# Designing a minibinder against kinesin light chain

The target is kinesin light chain from Rotaria sp. Silwood1, possibly a single domain of it.

Target sequence: MYYRQEQYADALPCYLKSLEIELMCLPENHPTIAVTHFNIATTYTGLGRLDEAIVSTERSIEQLLKTLPPNHSEGIENRSYIDKIKRKKILKGLFDTNTTNF

Starting binder: SKEEEEEIIAELEEEAEEYLRKARRKKRRAERLMRRLKKNKSKKRRARLAREIRRVLRSFRADVAQLTRLWNEIGARKLALALA

All structures and binding outcomes here are computational predictions, and none has been measured.

## E31→Y

What happens when tyrosine replaces a glutamate in the binder's first helix?

With E31→Y, predicted binding is about level with the template, the best design so far and for now the starting binder. E31 rests against target T99, whereas Y31 hydrogen-bonds to target D96 and lies against N98. Binder M34 and F60 meanwhile lose touch with target T99 and T100, respectively, so gains and losses may cancel. The swap is not kept.

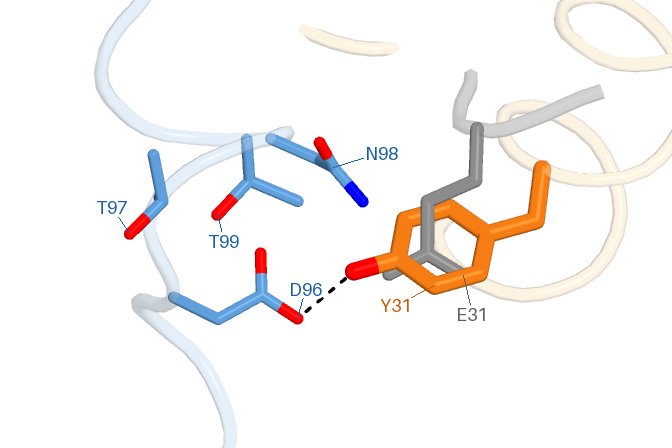
E31→Y, with the old side chain in gray, the new one in orange, and target D96, T97, N98 and T99 in blue. Dashes in these pictures mark polar contacts in a single prediction; a bond that most other predictions lack is treated as absent in the text.

## G75→Y

How does a large ring fare in place of a glycine in the second helix?

G75→Y is computed to be roughly neutral. The glycine has no lasting partner, and the tyrosine reaches target S80. Among other shifts, however, binder L20 leaves target L94 and binder K27 loses its hydrogen bond to the backbone of target G93, which may offset the added contact. The template stays as it is.

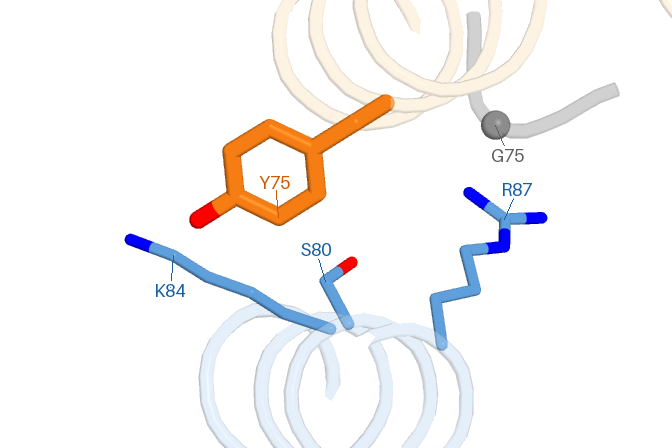
G75→Y beside target S80, K84 and R87.

## A50→V

What follows when an alanine in the second helix grows into valine?

The A50→V candidate underperforms in silico and is set aside. Alanine sits against target F102, but valine, though larger, only grazes it. Binder L20 also loses target L94. A branched side chain may fit less well beside the target's ring than a single methyl group does.

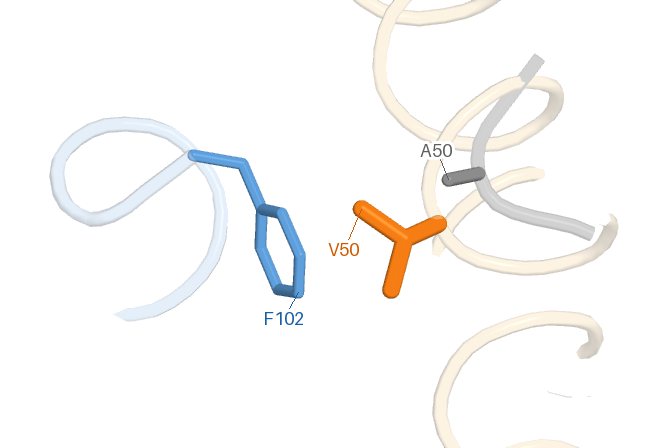
A50→V next to target F102.

## F60→Y

Does adding a hydroxyl to this second-helix phenylalanine matter?

Predicted binding is far weaker with F60→Y. In the template, F60 nestles against target L94, F95 and T100, a mostly nonpolar patch where a hydroxyl could be buried without a partner. That remains an inference, since the candidate cannot be placed reliably on the target. F60 stays.

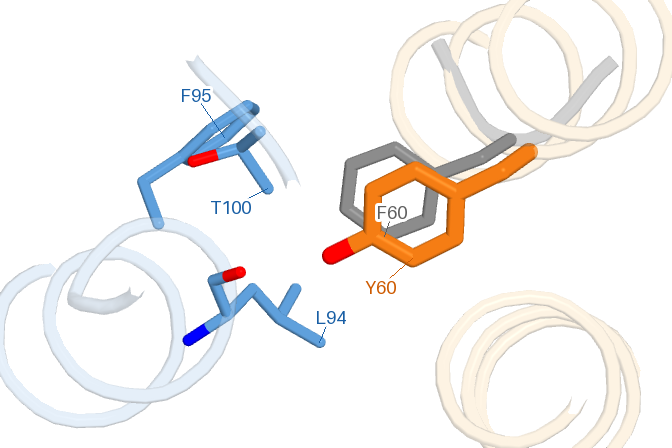
F60→Y laid onto the template's pose, with target L94, F95 and T100.

## R61→M

What is the effect of exchanging the neighboring arginine for methionine?

R61→M is computed to be strongly unfavorable. The arginine hydrogen-bonds to the backbone of target T100, and methionine's side chain cannot donate such a bond. Losing that link or the positive charge may be responsible, though the candidate's binding geometry is too uncertain to tell. The template keeps R61.

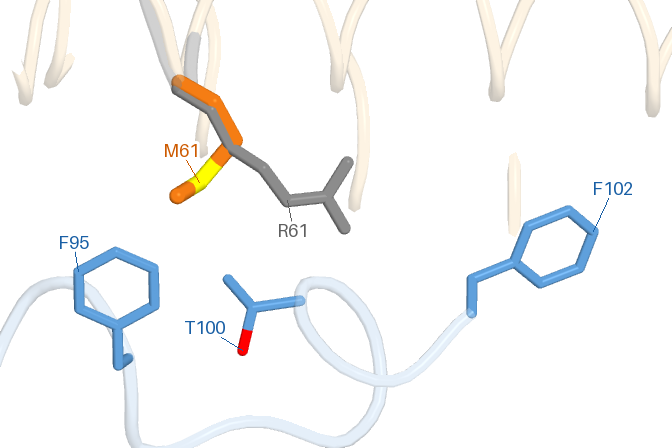
R61→M superimposed on the template's pose, near target F95, T100 and F102.

## M34→K

How does the first helix respond to a lysine in place of methionine?

M34→K leaves predicted binding essentially unchanged and is not adopted. Methionine lies against target T99 and F102. Lysine keeps the F102 contact and trades the other for a hydrogen bond to the backbone of target N98. Its long carbon chain probably does much of methionine's job.

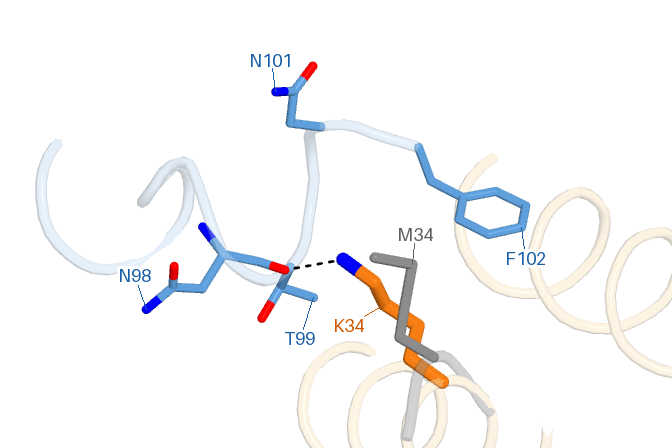
M34→K among target N98, T99, N101 and F102.

## K78→I

What if a lysine late in the second helix becomes isoleucine?

By the score, K78→I is far inferior, and it is discarded. K78 only brushes target D83, and the candidate has no dependable bound arrangement. So slight a contact does not explain so large a drop, although longer-range attraction between the opposite charges may contribute.

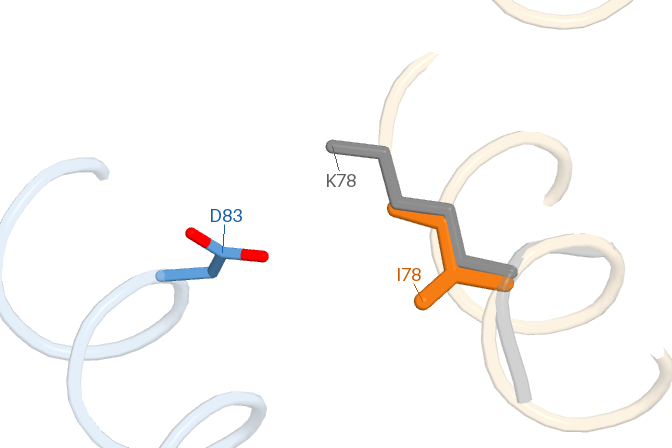
K78→I placed on the template's pose, beside target D83.

## W71→Y

How does tyrosine compare with tryptophan in the second helix?

W71→Y underperforms by a wide margin in silico. The tryptophan spreads across target R87, I90 and L91 and also has a backbone hydrogen bond with R87. Tyrosine's smaller ring may be unable to cover this stretch of the target's helix, but its placement is unresolved. W71 remains.

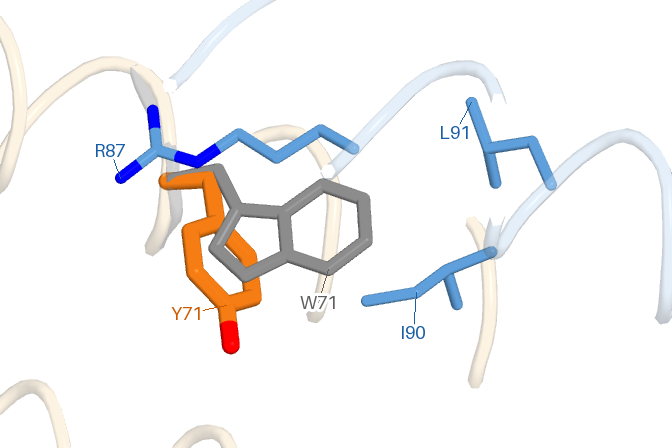
W71→Y overlaid on the template's pose, with target R87, I90 and L91.

## A30→H

What does histidine do in place of a first-helix alanine?

Predicted binding becomes much weaker with A30→H, so alanine is retained. A30 makes only glancing contact with target T99, and the candidate yields no trustworthy complex. One possibility is that the gap here accommodates a methyl group but not a bulky, polar ring.

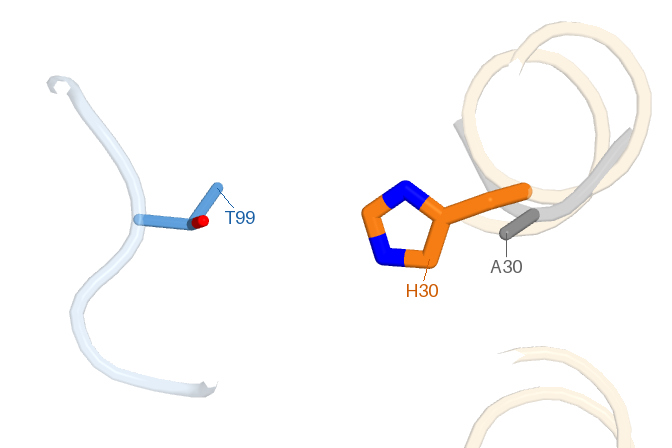
A30→H close to target T99.

## T68→V

What comes of replacing a second-helix threonine with the similarly shaped valine?

T68→V is computed to be unfavorable and is not carried forward. Threonine leans on target L91. Valine substitutes a methyl for the hydroxyl, which might seem to suit a leucine partner, yet the candidate's position on the target becomes uncertain. The contacts offer no clear explanation.

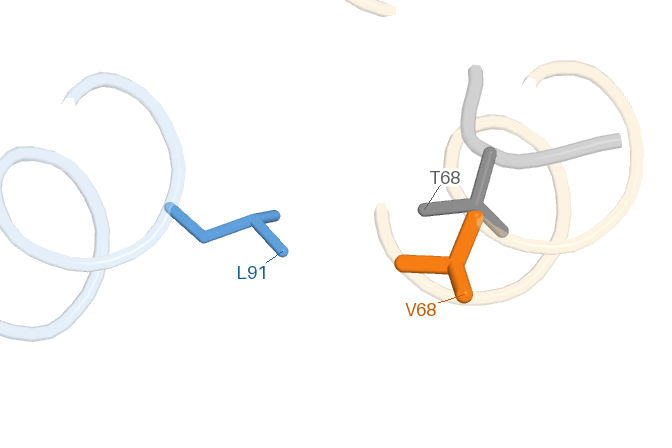
T68→V alongside target L91.

## A82→Y

How does tyrosine fare in place of an alanine near the binder's C-terminus?

The A82→Y candidate roughly ties with the template in silico. Both side chains lie against target I76, and the ring finds no additional partner. There appears to be room for bulk here without any reward for it, and the template is unchanged.

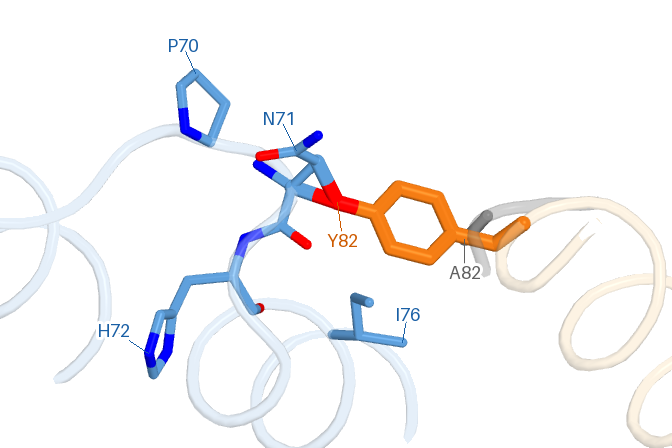
A82→Y with target P70, N71, H72 and I76.

## R24→M

What happens when an arginine in the first helix becomes methionine?

R24→M is inferior by the score and is dropped. Either residue only skims target L94, so direct contact does not account for the result. Nearby, binder K27 loses its hydrogen bond to the backbone of target G93, and binder E31 approaches the similarly charged target D96. Removing a positive charge may make this acidic neighborhood less comfortable.

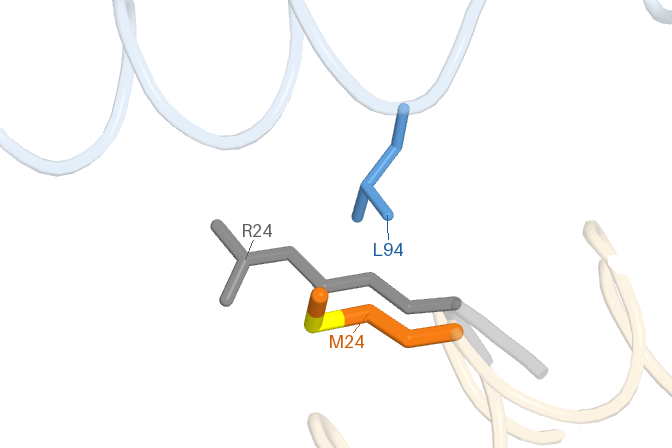
R24→M near target L94.

## L79→K

What is the result of exchanging a leucine late in the second helix for lysine?

L79→K outperforms the starting binder in silico and becomes the template. Leucine has no consistent contact, while lysine just reaches target E77, suggesting a benefit from opposite charges. In the first helix, binder K27 moves onto target T99, M34 onto target N98, and E31 toward target D96. Those shifts also appear with A50→V and R24→M, so they are unlikely to explain the gain.

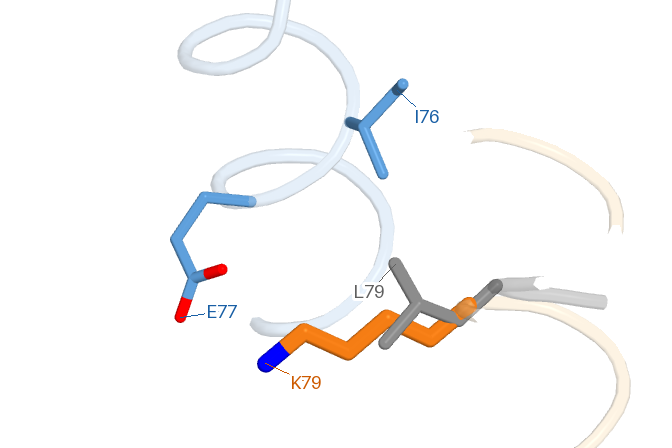
L79→K beside target I76 and E77.

## T68→V on the K79 template

How does valine at binder position 68 behave with K79 in place?

Again, T68→V gives weaker predicted binding, and threonine stays. Here T68 hardly meets target L91, while valine settles against it. However, binder K78 now comes close to target R87, another positive charge. That repulsion may contribute, but since the swap underperforms on both templates, the threonine hydroxyl may matter in a way the contacts do not reveal.

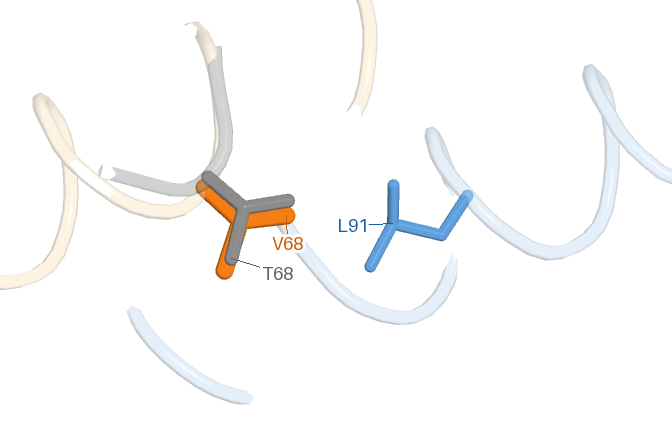
T68→V on the K79 template, with target L91.

## W71→E

What if the second helix's tryptophan becomes glutamate?

W71→E is computed to be highly unfavorable and is rejected. Tryptophan still covers target R87, I90 and L91, whereas no reliable binding mode emerges with glutamate. An acid could in principle pair with R87, but it offers little to the two nonpolar residues. Together with W71→Y, this suggests that the site needs a broad hydrophobic surface.

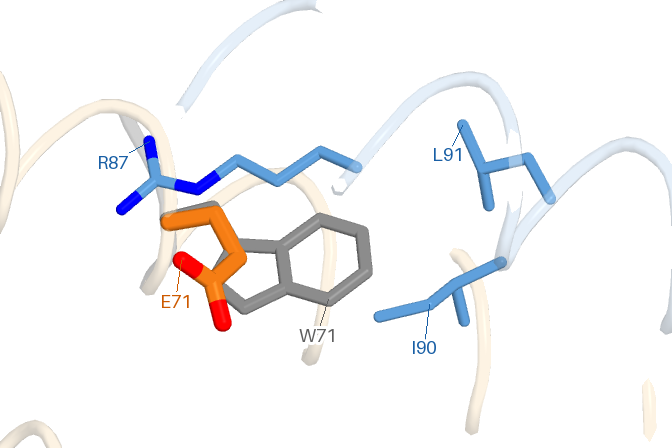
W71→E set onto the template's pose, with target R87, I90 and L91.

## A82→Y on the K79 template

What does tyrosine at binder position 82 do in this background?

Once more, A82→Y makes little difference to predicted binding. Tyrosine contacts target I76 just as alanine does. A salt bridge appears between binder K78 and target D83, but this extra contact brings no clear computed advantage, and A82 is retained.

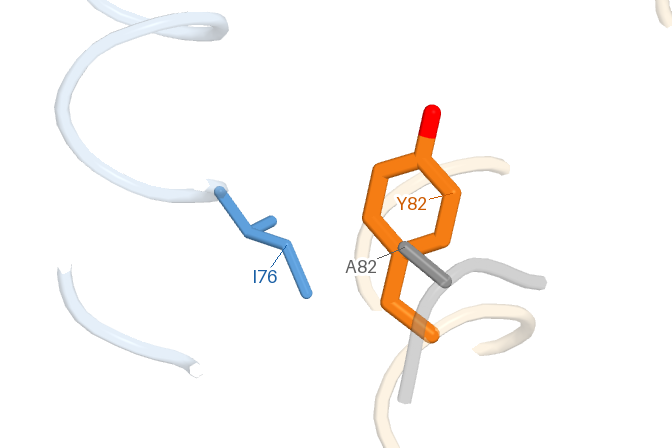
A82→Y on the K79 template, next to target I76.

## L83→Y

How does tyrosine compare with leucine at the end of the second helix?

Predicted binding is stronger with L83→Y, and the template now carries L79→K + L83→Y. Leucine only grazes target I76. Tyrosine lies against target S73 and I76 and hydrogen-bonds to target E77. It probably suits this mixed surface because the ring supplies packing while the hydroxyl can engage an acidic side chain.

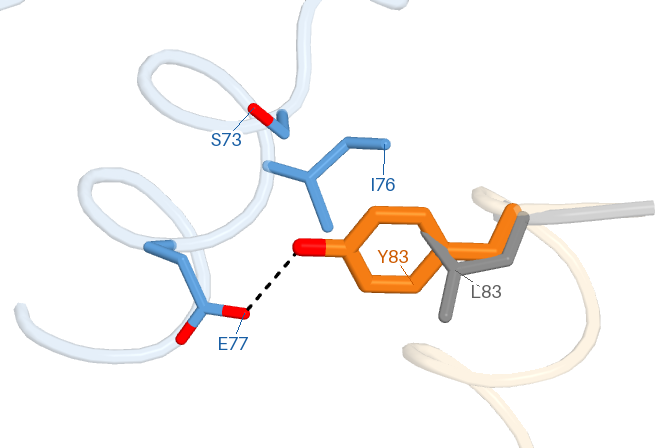
L83→Y with target S73, I76 and E77.

## K79→L

With Y83 present, what happens when binder position 79 returns to leucine?

The K79→L candidate underperforms in silico, so lysine stays. In this template K79 forms a salt bridge with target E77, while leucine makes only faint contact with target I76, E77 and S80. Binder K27 gains hydrogen bonds to the backbone of target G93 and L94, and binder E31 moves away from target D96, yet these changes do not compensate. The reversal supports a contribution from lysine even with Y83 present, probably through charge pairing.

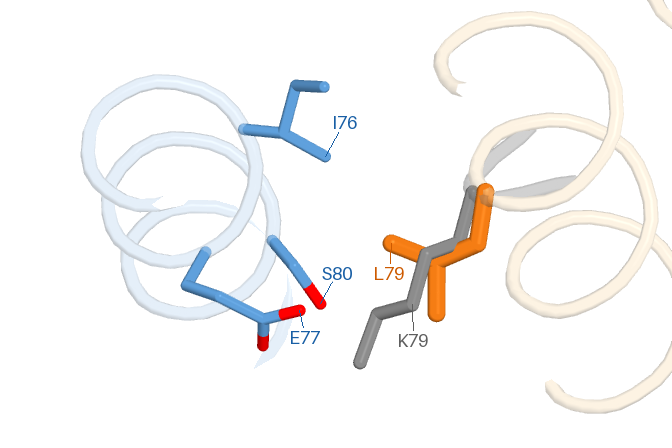
K79→L near target I76, E77 and S80.

## L79→K + L83→Y

The best design overall carries L79→K + L83→Y. Its predicted binding is far stronger than that of the starting binder, and its interface is modelled with moderate confidence.

Final binder: SKEEEEEIIAELEEEAEEYLRKARRKKRRAERLMRRLKKNKSKKRRARLAREIRRVLRSFRADVAQLTRLWNEIGARKKALAYA

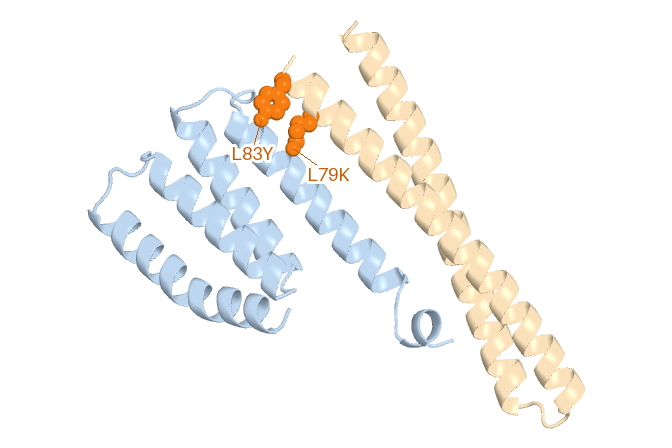
The final complex, with the target in pale blue, the binder in pale orange, and the side chains from L79→K + L83→Y as orange spheres.

## What this target wants from a binder

The predictions favor a largely hydrophobic face along the target's C-terminal region. Binder W71 covers target R87, I90 and L91, while binder L20, F60 and V64 together meet target I90, L94 and F95. Binder M34, L37, I53, R54 and L57 surround target F102. Tryptophan at 71 and phenylalanine at 60 look especially important, since even tyrosine is computed to be a very poor substitute for either.

At the binder's C-terminal end, the predictions favor partners for target E77: a positive side chain at 79, and a hydrogen-bonding aromatic at 83 that also covers target S73 and I76. They also favor keeping the binder's basic R24, R61 and K78, the small alanines at 30 and 50, and threonine at 68.

The swaps to avoid, by these predictions, are those that alter the two central aromatics, make those basic residues or T68 nonpolar, or add bulk at 30 or 50. Tyrosine at binder positions 31, 75 or 82 and lysine at 34 are tolerated without clear benefit, so an added contact alone is not enough to expect stronger binding.